# A nanobody along the strand of a DUF2023 protein

The surface this nanobody covers, on a bacterial DUF2023 domain-containing protein, is a β-strand flanked by helices and short loops. The strand offers backbone groups for hydrogen bonding, and the side chains around it are a mix of hydrophobic, polar and charged.

The target sequence, possibly one domain of the protein, is: MKVLSHHIYEYRKGLRNLILHTMKASQRHEAQMRLQRHGISYLVYELAPDKINIFFGAPECIEVLRRIGKNSLTDFTSEEDFILGTMLGYDRLQQCQRFLQRKRSDMAIADTANSPCRRWA

The starting nanobody is: EVQLVESGGGVVQPGGSLRLSCAASGFTVSRYSMYWYRQAAGIERELIAAIYYLGSTYYVDSVKGRFTISRDNSENTMYLQMNSLRAEDTGLYYCARPQTPGPVTQVFGKGKLSWGQGTLVTVSS

This is the structural model for those sequences.
Amino acid sequence: MKVLSHHIYEYRKGLRNLILHTMKASQRHEAQMRLQRHGISYLVYELAPDKINIFFGAPECIEVLRRIGKNSLTDFTSEEDFILGTMLGYDRLQQCQRFLQRKRSDMAIADTANSPCRRWA
Amino acid sequence: EVQLVESGGGVVQPGGSLRLSCAASGFTVSRYSMYWYRQAAGIERELIAAIYYLGSTYYVDSVKGRFTISRDNSENTMYLQMNSLRAEDTGLYYCARPQTPGPVTQVFGKGKLSWGQGTLVTVSS
């Protein structure tokens, strides 16, 4: 819970606009109540019976995630993943590199689906 | 149309047991997180138990170890088993559901829930 409190501080100071925090499901209710007391919008992804991702921050950022509307981050397209990385404040060059790598993997998967012989790298 | 209908409330002696039911229609209970709230006279509704989409549970400290939330997908019904009842457990009990199904729960400030009508539990001698 100390890490969550530090993230709330960073958000309230305007240092970050969207925060992703992974935590035990047993801490979910306390985290939600703390965010609600501060009037902070949030979104919870259940990852496993014992683990969640919680996103919180600016209502606009949470609305973008809601509009994407997917149940798992692993289902994000390369474009959606780039939007998320940008909102999280990740390094722009690294996000561009990640986007290009994901697009190469998407093309490789499509090519191997039509090829009689292939191997994954 | 989404409907939640609670039943099983009544008058019980301290130390007794009750099982509340929340019959759902218009949706499948296994596809949603499901909640029980309690409202004592003059107090805001409080969350007392939750069963989340992937099966983790939450209980408020005052009921932990005494109450058990469960769901029966074949009956499309959620339950609250209440044991070792105390006078302070007296109140209206509501079942509730978030607006969206699945493992993702959104709250913009004070999120909106679908509510049942409530069932009264009175614990008295």

Residues are numbered sequentially along each chain, with no antibody numbering scheme. All structures and binding effects here are inferred by computation, and none has been measured.

At the start, the nanobody's third binding loop, CDR3, lies along the strand, where its P103, T105 and V107 pair backbone to backbone with target E46, V44 and Y42. The second loop, CDR2, reaches target E46 and A48 on the strand, and R28 and H29 on a helix. Each design below applies substitutions chosen by a script to the best design so far and is compared with it.

## CDR3 beyond the strand pairing

With F108T+K112W, the nanobody is predicted to bind more tightly. Binder F108 only grazes target S41, and the smaller threonine brushes S41 and I62. Binder K112 has no lasting contact, whereas tryptophan just reaches Q32 and Q36 on the target helix.

Elsewhere, the binder's framework residue L47 now rests against target H29, and its V107 against target Q36. The gain may come from this closer overall fit, though neither substitution can be credited alone. Both are carried forward.

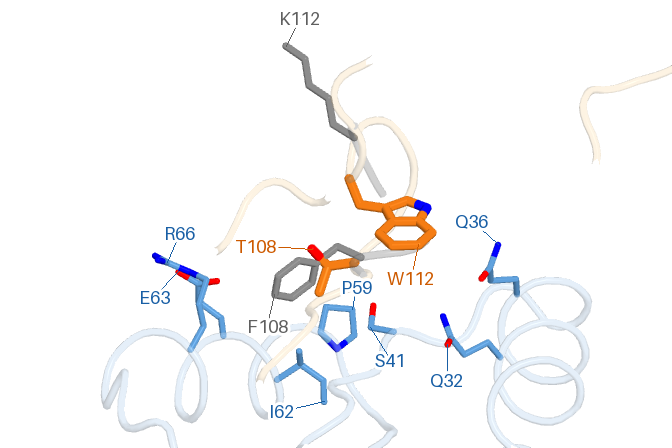
F108T+K112W near target Q32, Q36, S41 and I62, with old side chains in gray, new ones in orange and target residues in blue. Each close-up shows one of several predicted models, with close polar atoms joined by dashes; the text follows the consensus of the predictions, so the two can differ.

T108V leaves predicted binding about the same. Valine swaps threonine's hydroxyl for a methyl group and makes the same glancing contact with target S41 and I62, which suggests that the hydroxyl contributes little. The best design so far keeps T108.

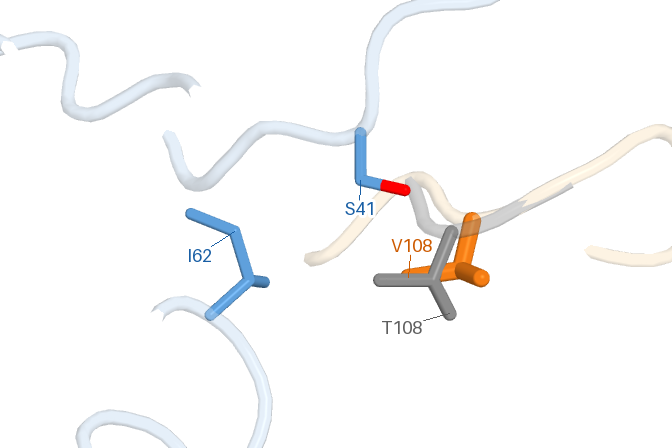
T108V beside target S41 and I62.

## CDR2 and the neighboring CDR3

Y52A+Y58M makes a far poorer predicted binder. In CDR2, Y52 lies against target R28 and Y58 against target H29, pairings in which a flat ring can cover a flat side chain. Without the two rings, the nanobody cannot be placed reliably on the target. Lost packing is a plausible cause, but each substitution's share is unknown.

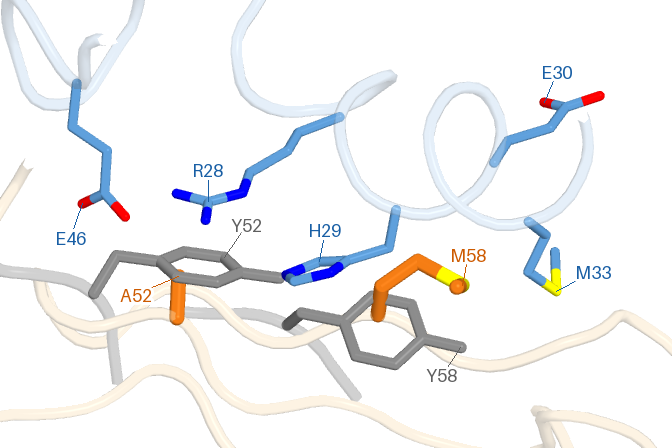
Y52A+Y58M around target R28, H29 and E46.

After L54I, the modelled interaction gets much weaker. Binder L54 nestles against target E46 and A48 while its backbone hydrogen-bonds to E46, and the isoleucine version has no dependable bound structure. The two residues match in size and are both hydrophobic, so shape is the likely problem: isoleucine branches right beside the backbone and may disturb this part of CDR2.

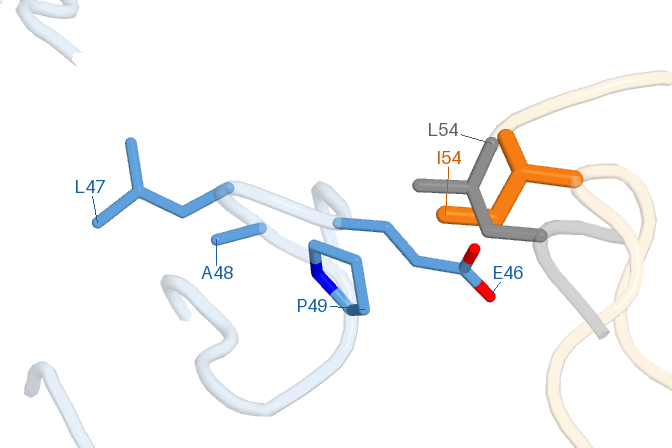
L54I next to target E46, A48 and P49.

The design with Y58S+T108Q is expected to be a much weaker binder. Serine removes the CDR2 ring that covers target H29, and glutamine puts a longer polar chain at the CDR3 position near target S41 and I62. The complex is too uncertain to show new contacts. The missing ring seems the likelier cause, although this pair cannot establish that.

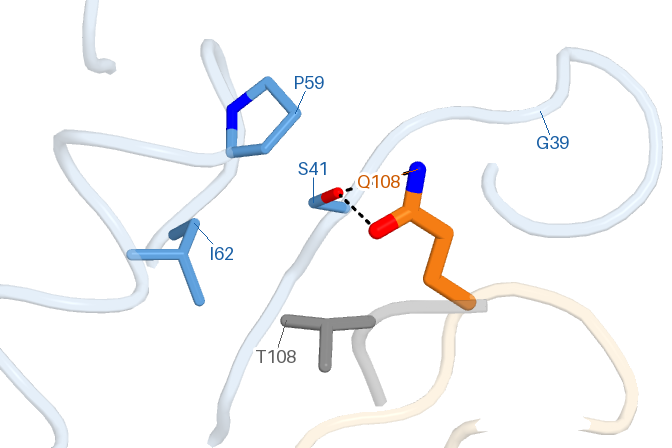
T108Q near target S41, P59 and I62.

Y53H+P103Q is predicted to weaken binding greatly. Both original residues hydrogen-bond to target E46 through their backbones, Y53 from CDR2 and P103 from CDR3, and the proline also leans on target N71. Histidine and glutamine could in principle keep those bonds, yet no reliable binding arrangement emerges. Altered loop shape is a possibility, but the contacts do not settle it.

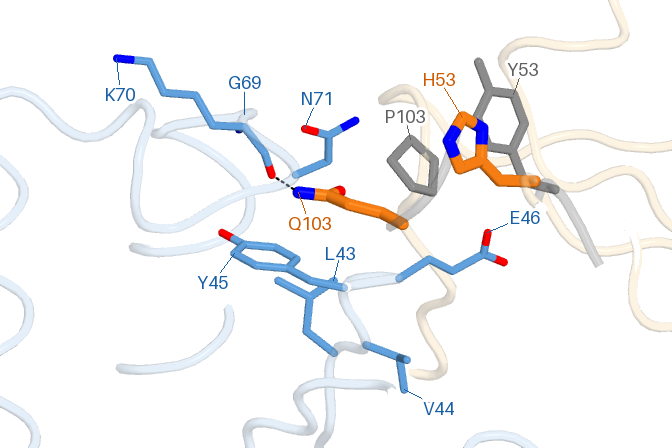
Y53H+P103Q with target Y45, E46 and N71.

With Y58N alone, the nanobody is predicted to bind far more weakly, and its position on the target becomes uncertain. Asparagine can form hydrogen bonds, but it lacks the reach and broad face that tyrosine presents to target H29. Polarity alone appears insufficient here.

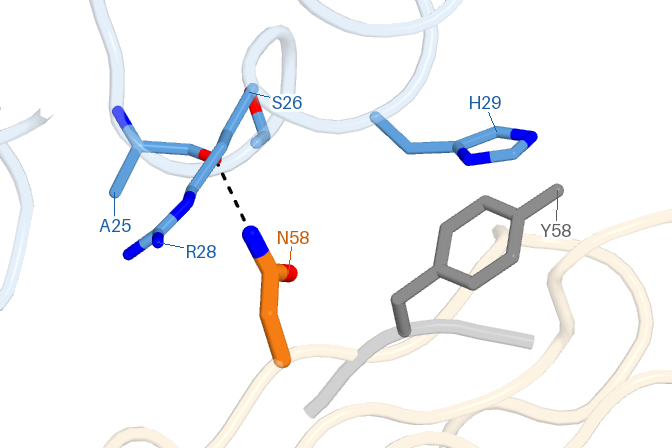
Y58N near target A25, R28 and H29.

## Between the target helix and strand

Y52F+V107W yields a much poorer predicted binder. The nanobody shifts, and its F52 meets target H29 and M33, where the tyrosine lay against R28. Binder W107 keeps valine's contacts with target Q36 and Y42, including the backbone pairing, and adds G39 and I40.

Binder Y35 also picks up target M33, while binder L47 leaves target H29 for M33 and R37. Meanwhile, the backbones of binder Y53 and L54 lose their hydrogen bonds to target E46. The new packing apparently cannot make up for a displaced CDR2, and either substitution could be driving the shift.

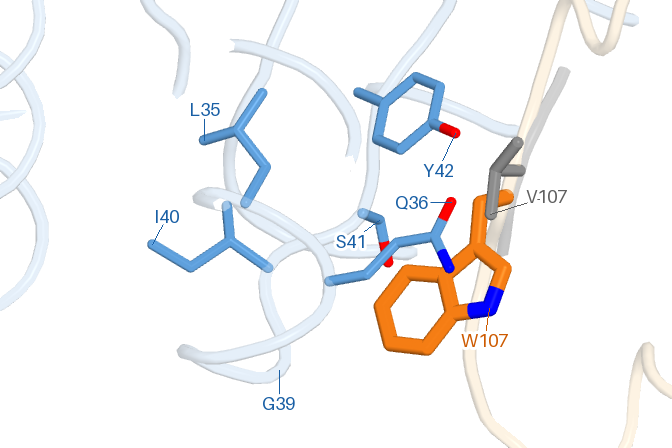
V107W among target Q36, G39, I40 and Y42.

Y58I is predicted to weaken binding sharply. Isoleucine still touches target H29, and binder V104 gains contact with target L43, so the contacts alone do not explain the drop. Taken with Y58N, it suggests that H29 suits tyrosine's ring, and perhaps its hydroxyl, better than a simply polar or simply hydrophobic side chain.

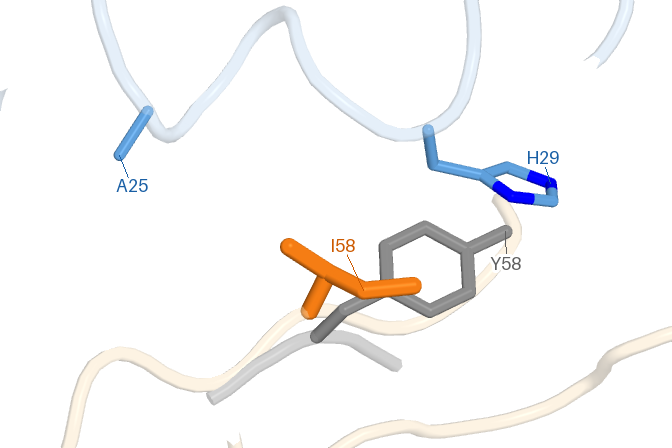
Y58I beside target A25 and H29.

The modelled interaction gets far weaker with L54V+T105R, and no trustworthy complex remains. Valine brings the same early branching as isoleucine to the CDR2 position beside target E46 and A48. In CDR3, T105 pairs with the backbone of target V44 and hydrogen-bonds to target R28, so arginine adds bulk and positive charge near a positive partner. Either change could be responsible.

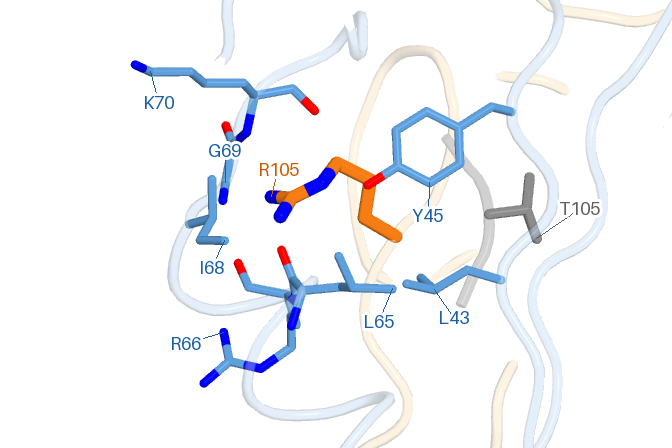
T105R laid onto the earlier design's pose, near target L43, Y45, R66 and K70.

V107Y makes a better predicted binder. Tyrosine preserves the backbone pairing with target Y42 and the packing against Q36 and Y42, and it extends to I40 in the loop before the strand. The larger ring probably covers hydrophobic surface that valine cannot reach. Y107 joins T108 and W112 in the best design so far.

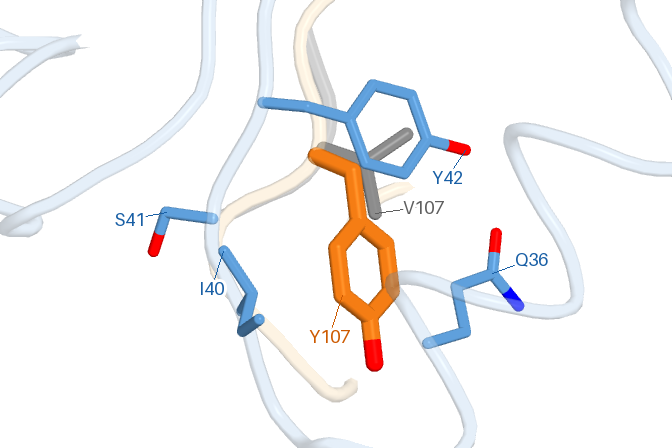
V107Y with target Q36, I40 and Y42.

Carrying Y52D, the nanobody is expected to be a far weaker binder. Aspartate might seem a natural partner for target R28, but the variant has no convincing placement in which to form a salt bridge. A short carboxylate probably cannot replace the broad surface that tyrosine lays against the arginine.

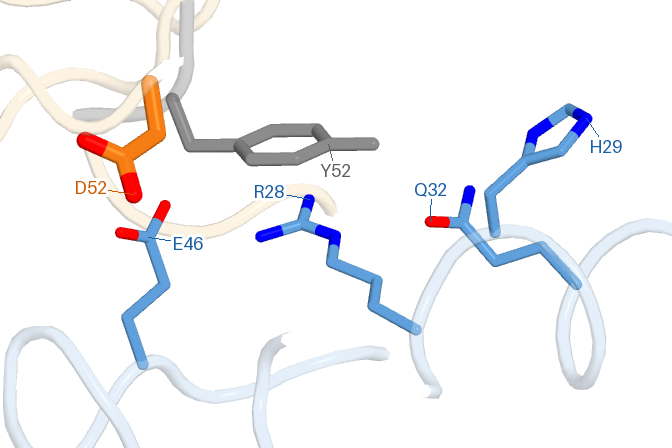
Y52D laid onto the earlier design's pose, near target R28, H29, Q32 and E46.

## Along the target strand

The V104L+Y107D design is predicted to bind much more weakly. At binder position 104, leucine keeps contact with target L43 and Y45 but loses N71. At 107, aspartate retains the backbone bond to target Y42 while giving up the packing against Q36, I40 and Y42. The two effects cannot be separated, but backbone pairing seems to need support from well-fitted side chains.

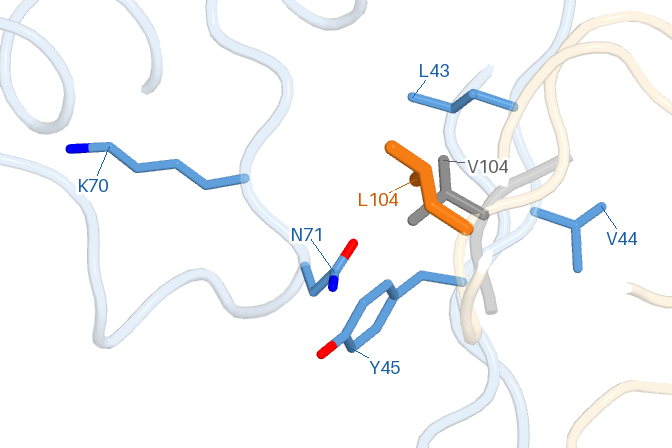
V104L among target L43, Y45 and N71.

Q106V+T108S is predicted to strengthen binding. Binder Q106 lies against target I62 and R66, whereas valine keeps R66 and trades I62 for L43 on the strand. Serine at 108 skims target S41 and no longer reaches I62. Valine favors strand conformations and suits a leucine neighbor, which could explain the gain, though serine may contribute too. Both substitutions are kept.

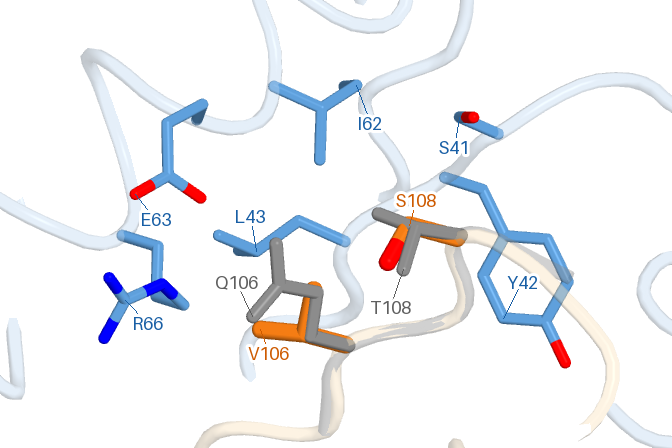
Q106V+T108S near target S41, L43, I62 and R66.

L54D gives a far poorer predicted binder, with no well-defined position on the target. Aspartate removes the hydrophobic surface that leucine sets against target E46 and A48, and its charge may repel E46. Together with L54I, this suggests that the position depends on leucine's shape as well as its chemistry.

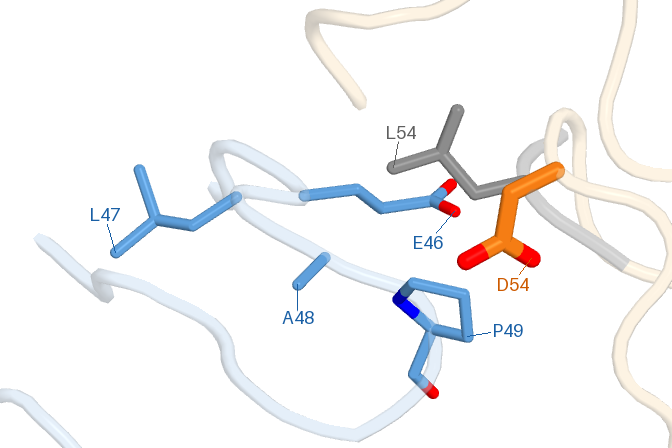
L54D laid onto the earlier design's pose, beside target E46, A48 and P49.

With P103N, the modelled interaction is essentially unchanged. Asparagine keeps the backbone pairing with target E46 and the packing against E46 and N71, and it adds hydrogen bonds to the backbones of both. Those bonds may only offset the cost of shedding water and losing proline's rigidity. The best design so far retains P103.

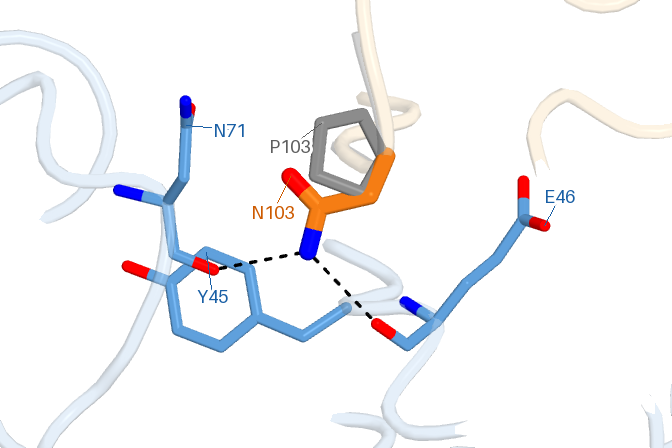
P103N with target Y45, E46 and N71.

## The whole interface

The best design overall carries Q106V+V107Y+F108S+K112W relative to the start, all in CDR3, and is predicted to bind far more tightly than the starting nanobody.

Its sequence is: EVQLVESGGGVVQPGGSLRLSCAASGFTVSRYSMYWYRQAAGIERELIAAIYYLGSTYYVDSVKGRFTISRDNSENTMYLQMNSLRAEDTGLYYCARPQTPGPVTVYSGKGWLSWGQGTLVTVSS

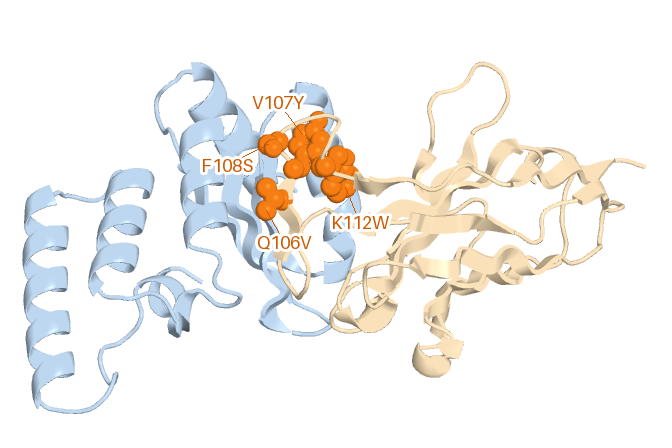
The final complex, with the target in pale blue, the binder in pale orange and side chains that differ from the start as orange spheres.

The predictions favor a CDR3 that pairs with the target strand through binder positions 103, 105 and 107. Proline or asparagine serves at 103. The best design has compact valines at 104 and 106 against target L43, and a threonine at 105 that hydrogen-bonds to target R28, though these positions were only changed alongside others. At 107, tyrosine is favored over valine beside target Q36, I40 and Y42. Binder position 108 accommodates small side chains, and W112 sits at the rim with its own contribution unresolved.

In CDR2, the predictions favor keeping tyrosines at 52 and 58 against target R28 and H29, and leucine at 54 against target E46 and A48. Target E46 is where the loops converge, accepting hydrogen bonds from the backbones of binder Y53 and L54 and, in the final design, bonding to S33 in CDR1.

The predictions argue against aspartate at binder positions 52 and 54, early branching at 54, and nonaromatic replacements at 58. Less directly, they also disfavor changes that strip the packing around 107 or pull CDR2 away from target E46, even when new contacts form elsewhere.